Shaping a nanobody loop against an IS200/IS605 transposase

The chemical problem at this site is to cover exposed hydrophobic side chains while accommodating the charged and polar groups around them. The target is an IS200/IS605 family transposase from Dyadobacter chenwenxiniae, and the site combines helical surfaces with a strand whose backbone offers hydrogen bonds. All structures here are computed, and each effect on binding is a judgment drawn from a modelled interface, with nothing measured.

The target sequence: MADTFSQVHLHFIFTPKFRASLIAPSWEADLHKYITGITKKNAHRMLAINGTADHVHMLIGFQTTQSIAAFMQDVKADSAQWINNNKFCKSRFEWQAGYGVFSYSKSNVDNVIQYILKQKEHHQKVSFIDEYRLILEKFGVDFKEGYIFKSPE

The starting nanobody: QVQLVESGGGSVQAGGSLRLSCAASGRTFSINTMAWFRQAPGKERENVAVIILSGGETYYAESVKGRFTISRDNAKNTVYLQMNSLKPEDTAVYYCAATNAFVFYLSTSNVYEYWGQGTQVTVSS

The two are predicted to dock like this:
Amino acid sequence: MADTFSQVHLHFIFTPKFRASLIAPSWEADLHKYITGITKKNAHRMLAINGTADHVHMLIGFQTTQSIAAFMQDVKADSAQWINNNKFCKSRFEWQAGYGVFSYSKSNVDNVIQYILKQKEHHQKVSFIDEYRLILEKFGVDFKEGYIFKSPE
Amino acid sequence: QVQLVESGGGSVQAGGSLRLSCAASGRTFSINTMAWFRQAPGKERENVAVIILSGGETYYAESVKGRFTISRDNAKNTVYLQMNSLKPEDTAVYYCAATNAFVFYLSTSNVYEYWGQGTQVTVSS
């Protein structure tokens, strides 16, 4: 590890291609464990992971030695291959291109973890796309409605 | 629903040991993280130990590291807190807590969905 001093906390959000509800309860926990393993192999610290059938949230203590893009490419490629090798889906599983990533100060980490851990309860009332829109607005990120995690046309 | 029942609390002299147990029942197949919290009089509830049930990963508060060990017996749906070298400042009501999510971190109590009734631990000097 380099002698860089950092406290970098990143909240990642990503979804199956076309926001498909493909992540079944029967293997969701195994997927979260697998992604945690990928995160540890890349020398980052998984703080919390949860989600629903159509998306994943994770909060990571992130090491400055790797680009965010390289990390997410590893996560998506390796976990999709693992899903397909285990034949958890009837057709080939793919993640949607793109992902949300948002940084938080150390003082906000507990609140973000609480948010992540309550994902299934939260989405009983709020769709994933509505939740994601609210996050983008909170962070002041400009977006076009038709381009955030596009569904098939 | 998940129900949690703690046992093993009591009084002990400083330097002594106690082993707490937390038996889980109900829909336990969905539980992925369990933890022990404690609350001393006049203080906020403090997360002292966390265990990930599937992999056995553990996390400890600095105040108990090296003295307390959290462990699991998945066949019995039970977690344990072995408390060694007890000090008067360990006196508190100890609570077992559980959640469906994976939590790799000492957190506030609001993270946990299911709670036991608590068991008193008293360490006399």
């Amino acid at each position: 590890m380099a002698d860089t001093f950092s406290q970098v906390h990143l909240h990642f959000i990503f979804t199956p291609k076309f926001r498909a509800s493909l992540i079944a309860p029967s293997w969701e926990a195994d997927l979260h464990k697998y992604i945690t393993g990928i995160t540890k192999k890349n020398a980052h610290r998984m703080l919390a992971i949860n989600g629903t059938a159509d998306h994943v949230h994770m909060l990571i203590g992130f090491q400055t030695t790797q680009s965010i893009a390289a990390f997410m490419q590893d996560v998506k490629a390796d976990s999709a291959q693992w899903i397909n090798n285990n034949k958890f889906c009837k057709s080939r599983f793919e993640w949607q291109a793109g992902y949300g990533v948002f940084s938080y100060s150390k003082s906000n980490v507990d609140n973000v973890i609480q948010y992540i851990l309550k994902q299934k309860e939260h989405h009983q009332k709020v769709s994933f796309i509505d939740e994601y829109r609210l996050i983008l607005e909170k962070f002041g990120v400009d977006f076009k409605e038709g381009y955030i995690f596009k569904s098939p046309e | 629903q998940v129900q949690l029942v703690e046992s093993g609390g009591g009084s002990v002299q400083a330097g002594g040991s106690l082993r707490l147990s937390c038996a889980a029942s109900g829909r336990t197949f969905s539980i992925n993280t369990m933890a022990w919290f404690r609350q001393a009089p006049g203080k906020e509830r403090e997360n002292v130990a966390v265990i990930i049930l599937s992999g056995g990963e553990t996390y400890y508060a600095e105040s108990v590291k090296g003295r307390f060990t959290i462990s699991r017996d998945n066949a019995k749906n039970t977690v344990y807190l072995q408390m060694n070298s007890l000090k008067p400042e360990d006196t508190a009501v100890y609570y077992c807590a559980a959640t469906n999510a994976f939590v790799f971190y000492l957190s506030t109590s609001n993270v946990y969905e299911y709670w036991g009734q608590g068991t008193q631990v008293t360490v006399s000097s």

Residues are numbered sequentially along each chain, with no antibody numbering scheme. The binder works mostly through its CDR3 loop. Its F102 lies against target A29, H32, K33 and I49, while its F104 covers target T36, M46 and L47 and forms a backbone hydrogen bond with L47. Binder A101, V103, Y105, N110 and V111 reach the target helix region around I113, Q114 and L117. From CDR2, S54 rests on target K33. Each mutant is made from the current lead, initially this starting design, and compared with it.

For T108G, the predicted binding call is about unchanged relative to the current lead. This CDR3 threonine only grazes target D110. Glycine makes a backbone hydrogen bond to that aspartate, and binder Y105 picks up contact with target L47. The threonine side chain seems dispensable here, but the new contacts bring no clear advantage, and the edit is not kept.

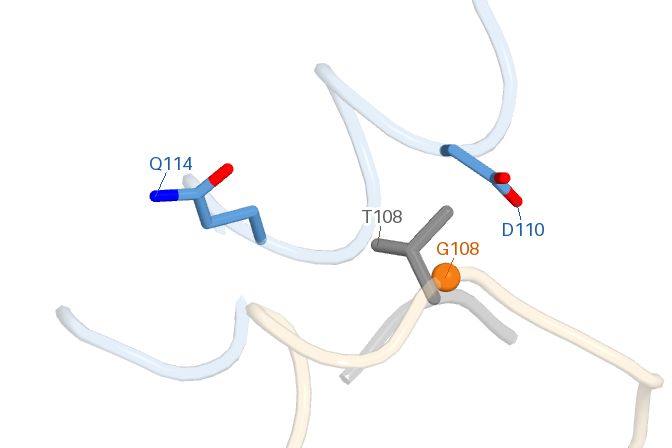
T108G beside target D110 and Q114, with the old side chain gray, the new one orange and target residues blue. Throughout, dashed lines are the polar contacts of just the one model drawn; the text counts only contacts that most of the models share.

Set against the current lead, the N100T mutant roughly matches it in predicted binding. The asparagine, in CDR3, has no steady contact with the target, and threonine only brushes target N50 and L117. Exchanging one small polar group for another apparently matters little at this distance, so N100 stays.

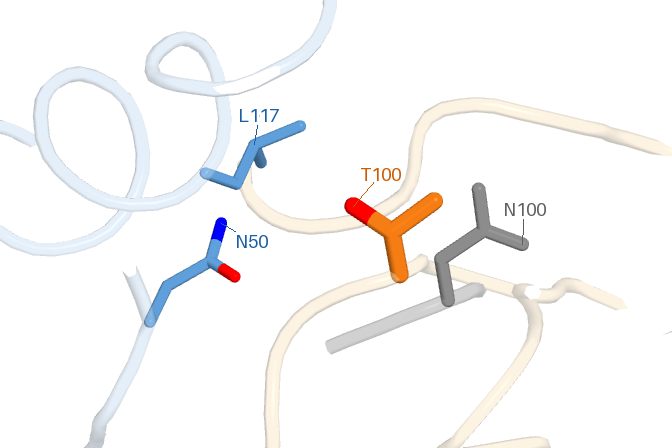
N100T with target N50 and L117.

Carrying F102L, the binder is predicted to bind worse than the current lead. The phenylalanine sits between target A29, H32 and K33 on a helix and I49 on the strand. With leucine there is no reliable placement of the binder, so new contacts cannot be read. Leucine is hydrophobic but lacks the broad, flat ring, which suggests that shape matters here.

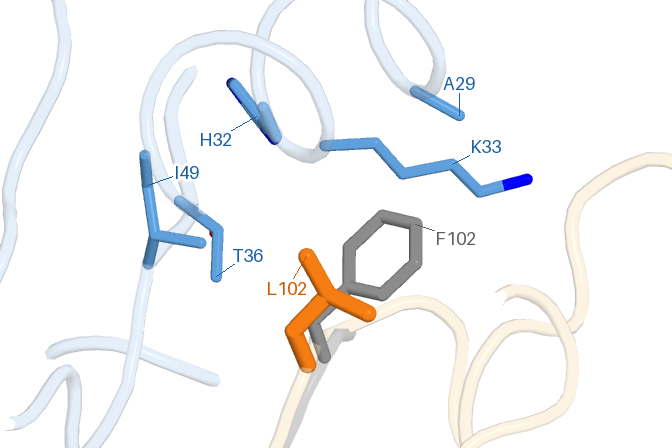
F102L among target A29, H32, K33, T36 and I49.

Per the model, binding after F102P moves downward from the current lead. The ring that spans target H32, K33 and I49 is gone, and the pose becomes uncertain. Proline has a much shorter reach, restricts the backbone and has no amide hydrogen to donate. Any of these could be costly beside a target strand.

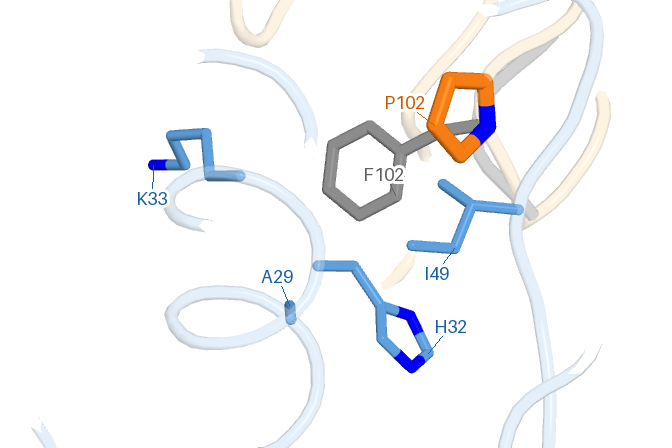
F102P with target A29, H32, K33 and I49.

Let's talk about T108F. It is predicted to hurt binding relative to the current lead. A light touch on target D110 gives way to a complex that cannot be modelled with confidence. Since glycine is tolerated here, the likely trouble is added bulk, with a large nonpolar ring placed next to a carboxylate that prefers water or hydrogen bond donors. T108 is retained.

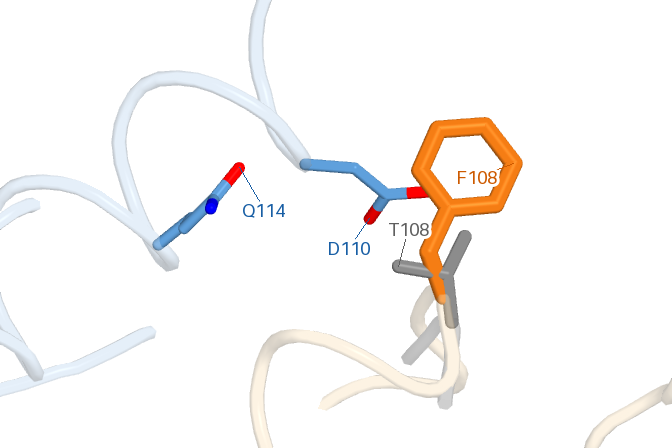
T108F near target D110 and Q114.

F102I is predicted to be unfavorable for binding compared with the current lead. No dependable pose replaces the phenylalanine's fit against target A29, H32, K33 and I49. Isoleucine branches close to the backbone and leucine farther out, yet neither arrangement appears to reproduce the aromatic surface.

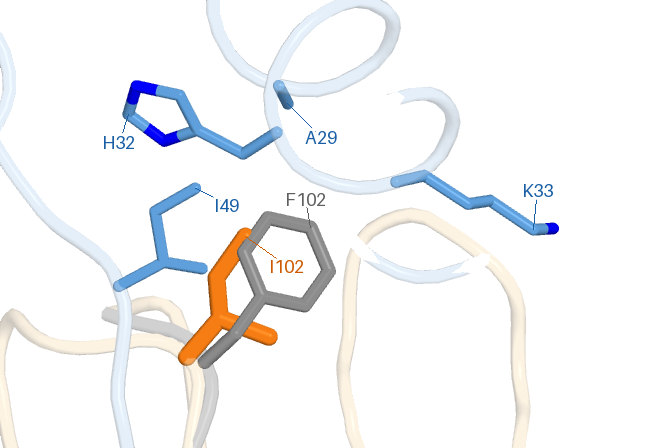
F102I alongside target A29, H32, K33 and I49.

For Y105G, the computed call is weaker binding than the current lead. This CDR3 tyrosine lies on target V109 and I113 and hydrogen bonds to target D110. Glycine removes the whole side chain and loosens the backbone, leaving the pose unresolved. Lost hydrophobic cover is a plausible cause, although this mutant cannot separate it from the other changes. The lead is unchanged.

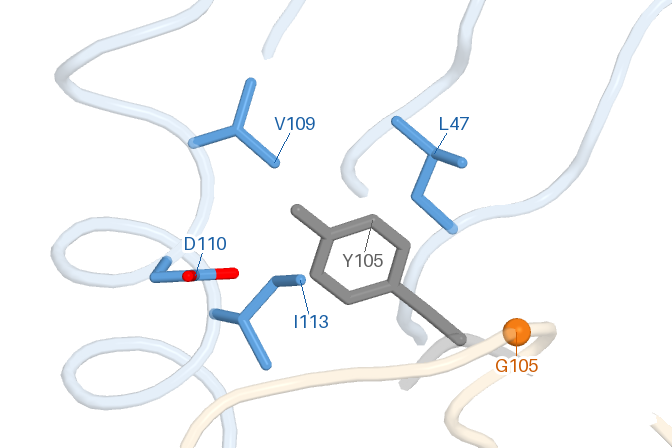
Y105G with target L47, V109, D110 and I113.

Measured only by prediction, the F102D mutant underperforms the current lead. The contacts with target A29, H32, K33 and I49 give way to an unsettled interface. An aspartate might seem a natural partner for the lysine, but a short, charged group is costly to bury and probably covers the nonpolar surface poorly. A nearby opposite charge does not guarantee a useful salt bridge.

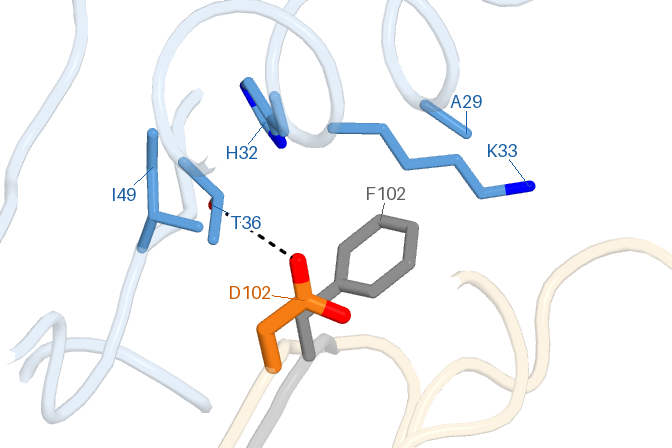
F102D among target A29, H32, K33, T36 and I49.

With F102Y, the binder is expected to bind less well than the current lead. Tyrosine keeps the ring that meets target H32, K33 and I49 and adds only a hydroxyl, yet no trustworthy pose emerges. The hydroxyl may lack room or a hydrogen bond partner. Aromatic character alone is evidently not enough.

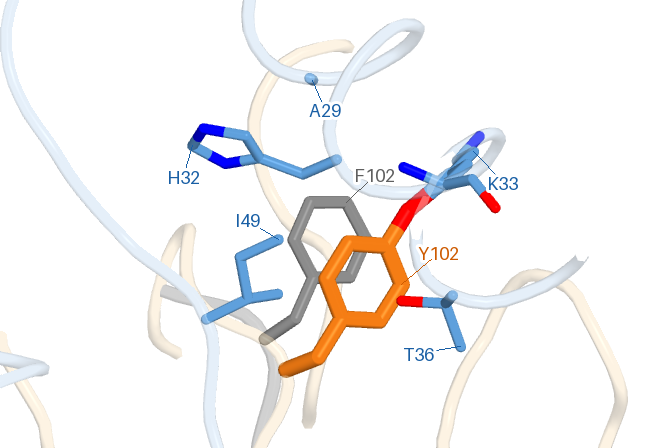
F102Y set against target A29, H32, K33, T36 and I49.

In the model, V111D moves binding downward relative to the current lead. This CDR3 valine rests on target Q114 and L117, and with aspartate the binder's position is in doubt. A carboxylate would face a leucine on a helix that also carries the acidic D110 and E121, so the charge is probably unwelcome. The edit is dropped.

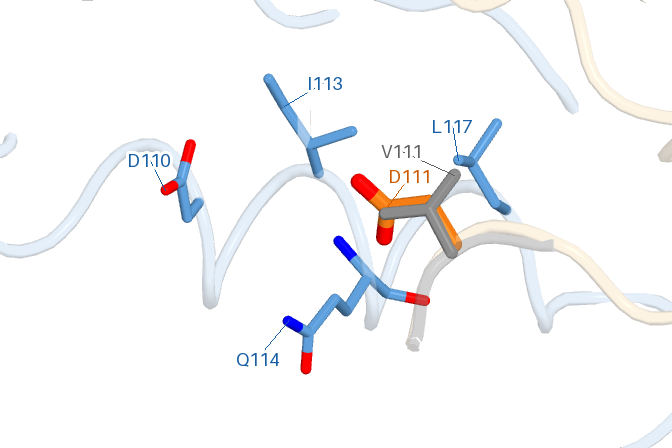
V111D laid onto the earlier design's pose, with target D110, I113, Q114 and L117.

Now consider Y105W. It is predicted to hurt binding compared with the current lead. Tryptophan replaces the tyrosine that covers target V109 and I113, and no convincing pose results. Its larger, rigid ring system may not fit the space. Together with the glycine mutant, this suggests that the position needs a side chain but limits its bulk.

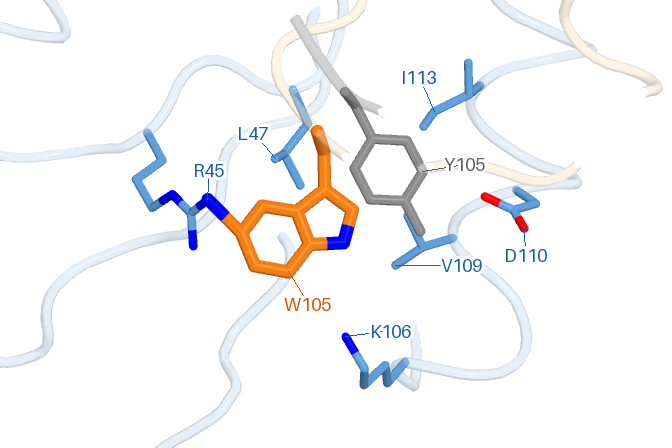
Y105W with target R45, L47, K106, V109, D110 and I113.

F102V is unfavorable for predicted binding next to the current lead. Valine is probably too short to span the gap from target A29, H32 and K33 to I49, and its pose is again uncertain. Every replacement tried here fares worse, pointing to a close match between this spot and an unsubstituted phenyl ring. F102 stays.

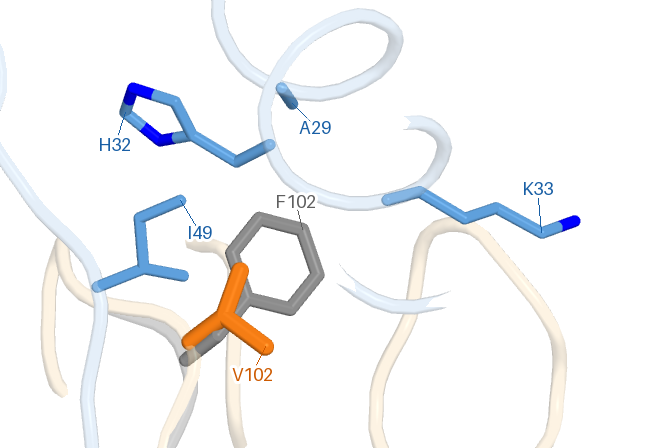
F102V beside target A29, H32, K33 and I49.

For A101G, the predicted binding call is improved relative to the current lead. The alanine, just before F102 in CDR3, presses on target N50 and L117, whereas glycine only skims those residues and I49. The lighter contacts do not explain the gain by themselves. Removing the methyl group may let the loop settle more comfortably along the target strand. This mutant becomes the current lead.

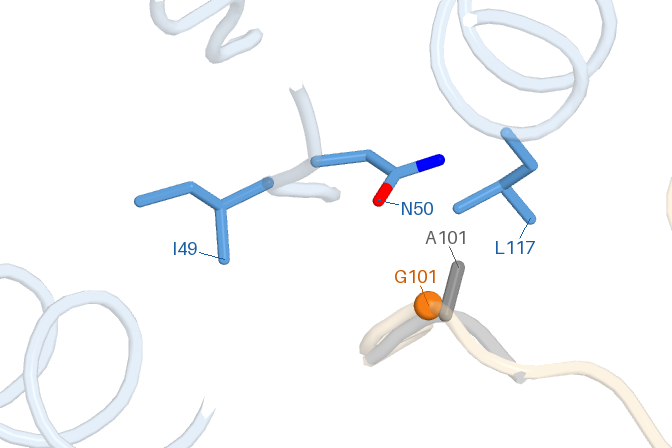
A101G with target I49, N50 and L117.

Set against the current lead, the E113Q mutant outperforms it in predicted binding. The glutamate, late in CDR3, barely reaches target L117, and glutamine lightly touches both L117 and E121. The amide keeps about the same size while removing a negative charge, which plausibly eases repulsion from target E121. The edit is carried forward alongside A101G.

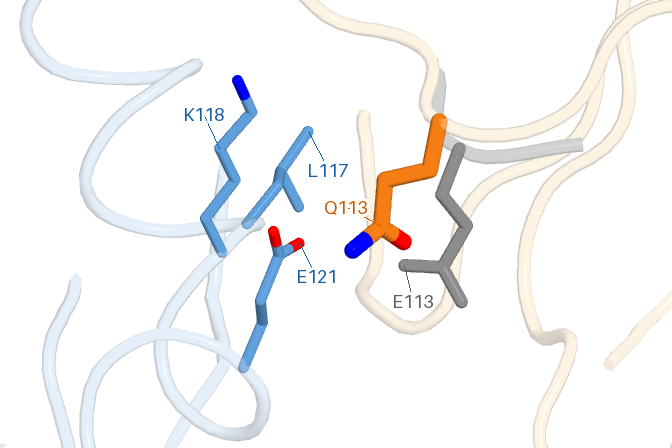
E113Q near target L117, K118 and E121.

Carrying V111G, the binder is predicted to bind far better than the current lead. In that lead, the valine sits against target D110, I113 and L117, while glycine makes only glancing contact with Q114, L117 and K118. The gains appear elsewhere: binder N100 now hydrogen bonds to target N50 and contacts K120, and binder V103 meets target I113.

The valine may have been acting as a spacer that kept the rest of the loop from seating. That reading also fits the aspartate mutant, which retains bulk and adds charge. A residue that touches the target is not necessarily helping. V111G joins the current lead.

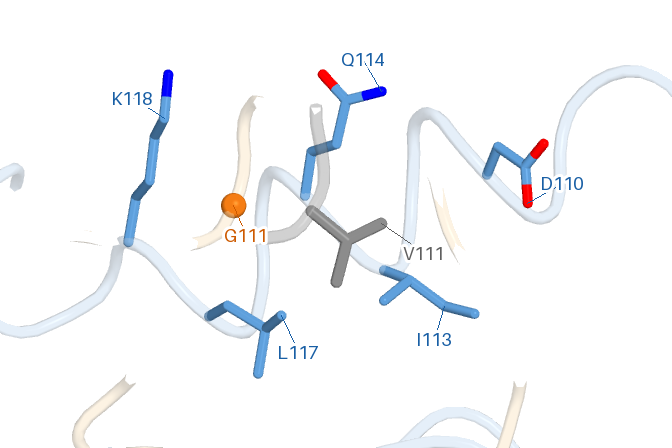
V111G with target D110, I113, Q114, L117 and K118.

Per the model, binding after Y105I moves upward from the current lead. By this stage the tyrosine lies on target V109 and I113 without its earlier hydrogen bond to D110. Isoleucine keeps I113 and trades V109 for L47 on the strand, while binder V103 loses its contact with target I113. A compact hydrophobic group seems to suit the space between strand and helix, where glycine offers nothing and tryptophan may be too large, though those two were tried on the starting design. The edit is kept.

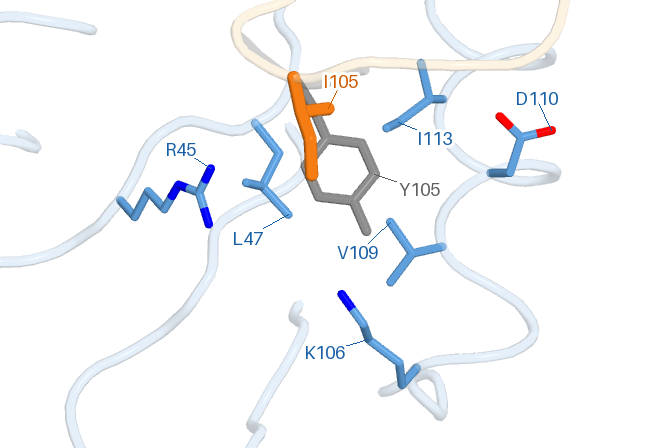
Y105I among target R45, L47, K106, V109, D110 and I113.

The best design overall is A101G/Y105I/V111G/E113Q, which has a confidently modelled interface and is predicted to bind far better than the start.

Its sequence: QVQLVESGGGSVQAGGSLRLSCAASGRTFSINTMAWFRQAPGKERENVAVIILSGGETYYAESVKGRFTISRDNAKNTVYLQMNSLKPEDTAVYYCAATNGFVFILSTSNGYQYWGQGTQVTVSS

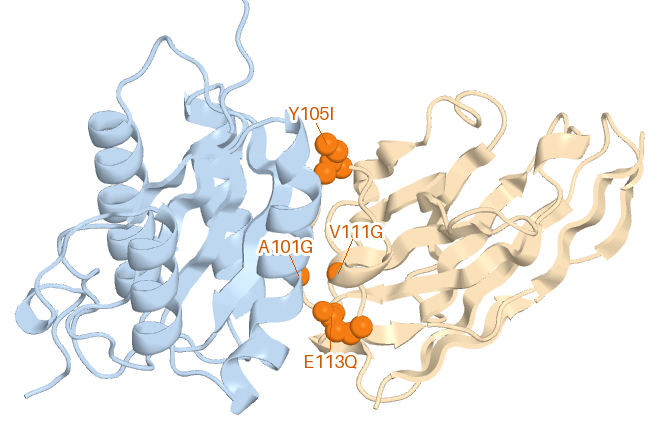
The whole final complex, with the target pale blue, the binder pale orange and the side chains that differ from the start as orange spheres.

For this target, the predictions favor a hydrophobic stretch of CDR3 laid along the strand. Binder F102 fills the space by target A29, H32, K33 and I49, and binder F104 covers T36, M46 and L47. In the final model their backbones hydrogen bond to I49 and L47, respectively. Binder V103 rests on target L117, and position 105 does best with isoleucine bridging target L47 and I113. The roles of V103 and F104 rest on contacts alone, since neither was edited.

Around this core, the predictions favor glycine at binder positions 101 and 111, apparently to give the loop room, and uncharged polar groups at the rim. In the final model, binder N100 hydrogen bonds to target N50, binder T108 to target D110 and Q114, and binder Q113 to the backbone of target L117. They disfavor every tested replacement of F102, glycine or tryptophan at 105, a bulky ring at 108, and acidic side chains at 111 or 113, where the binder faces the helix bearing target D110 and E121.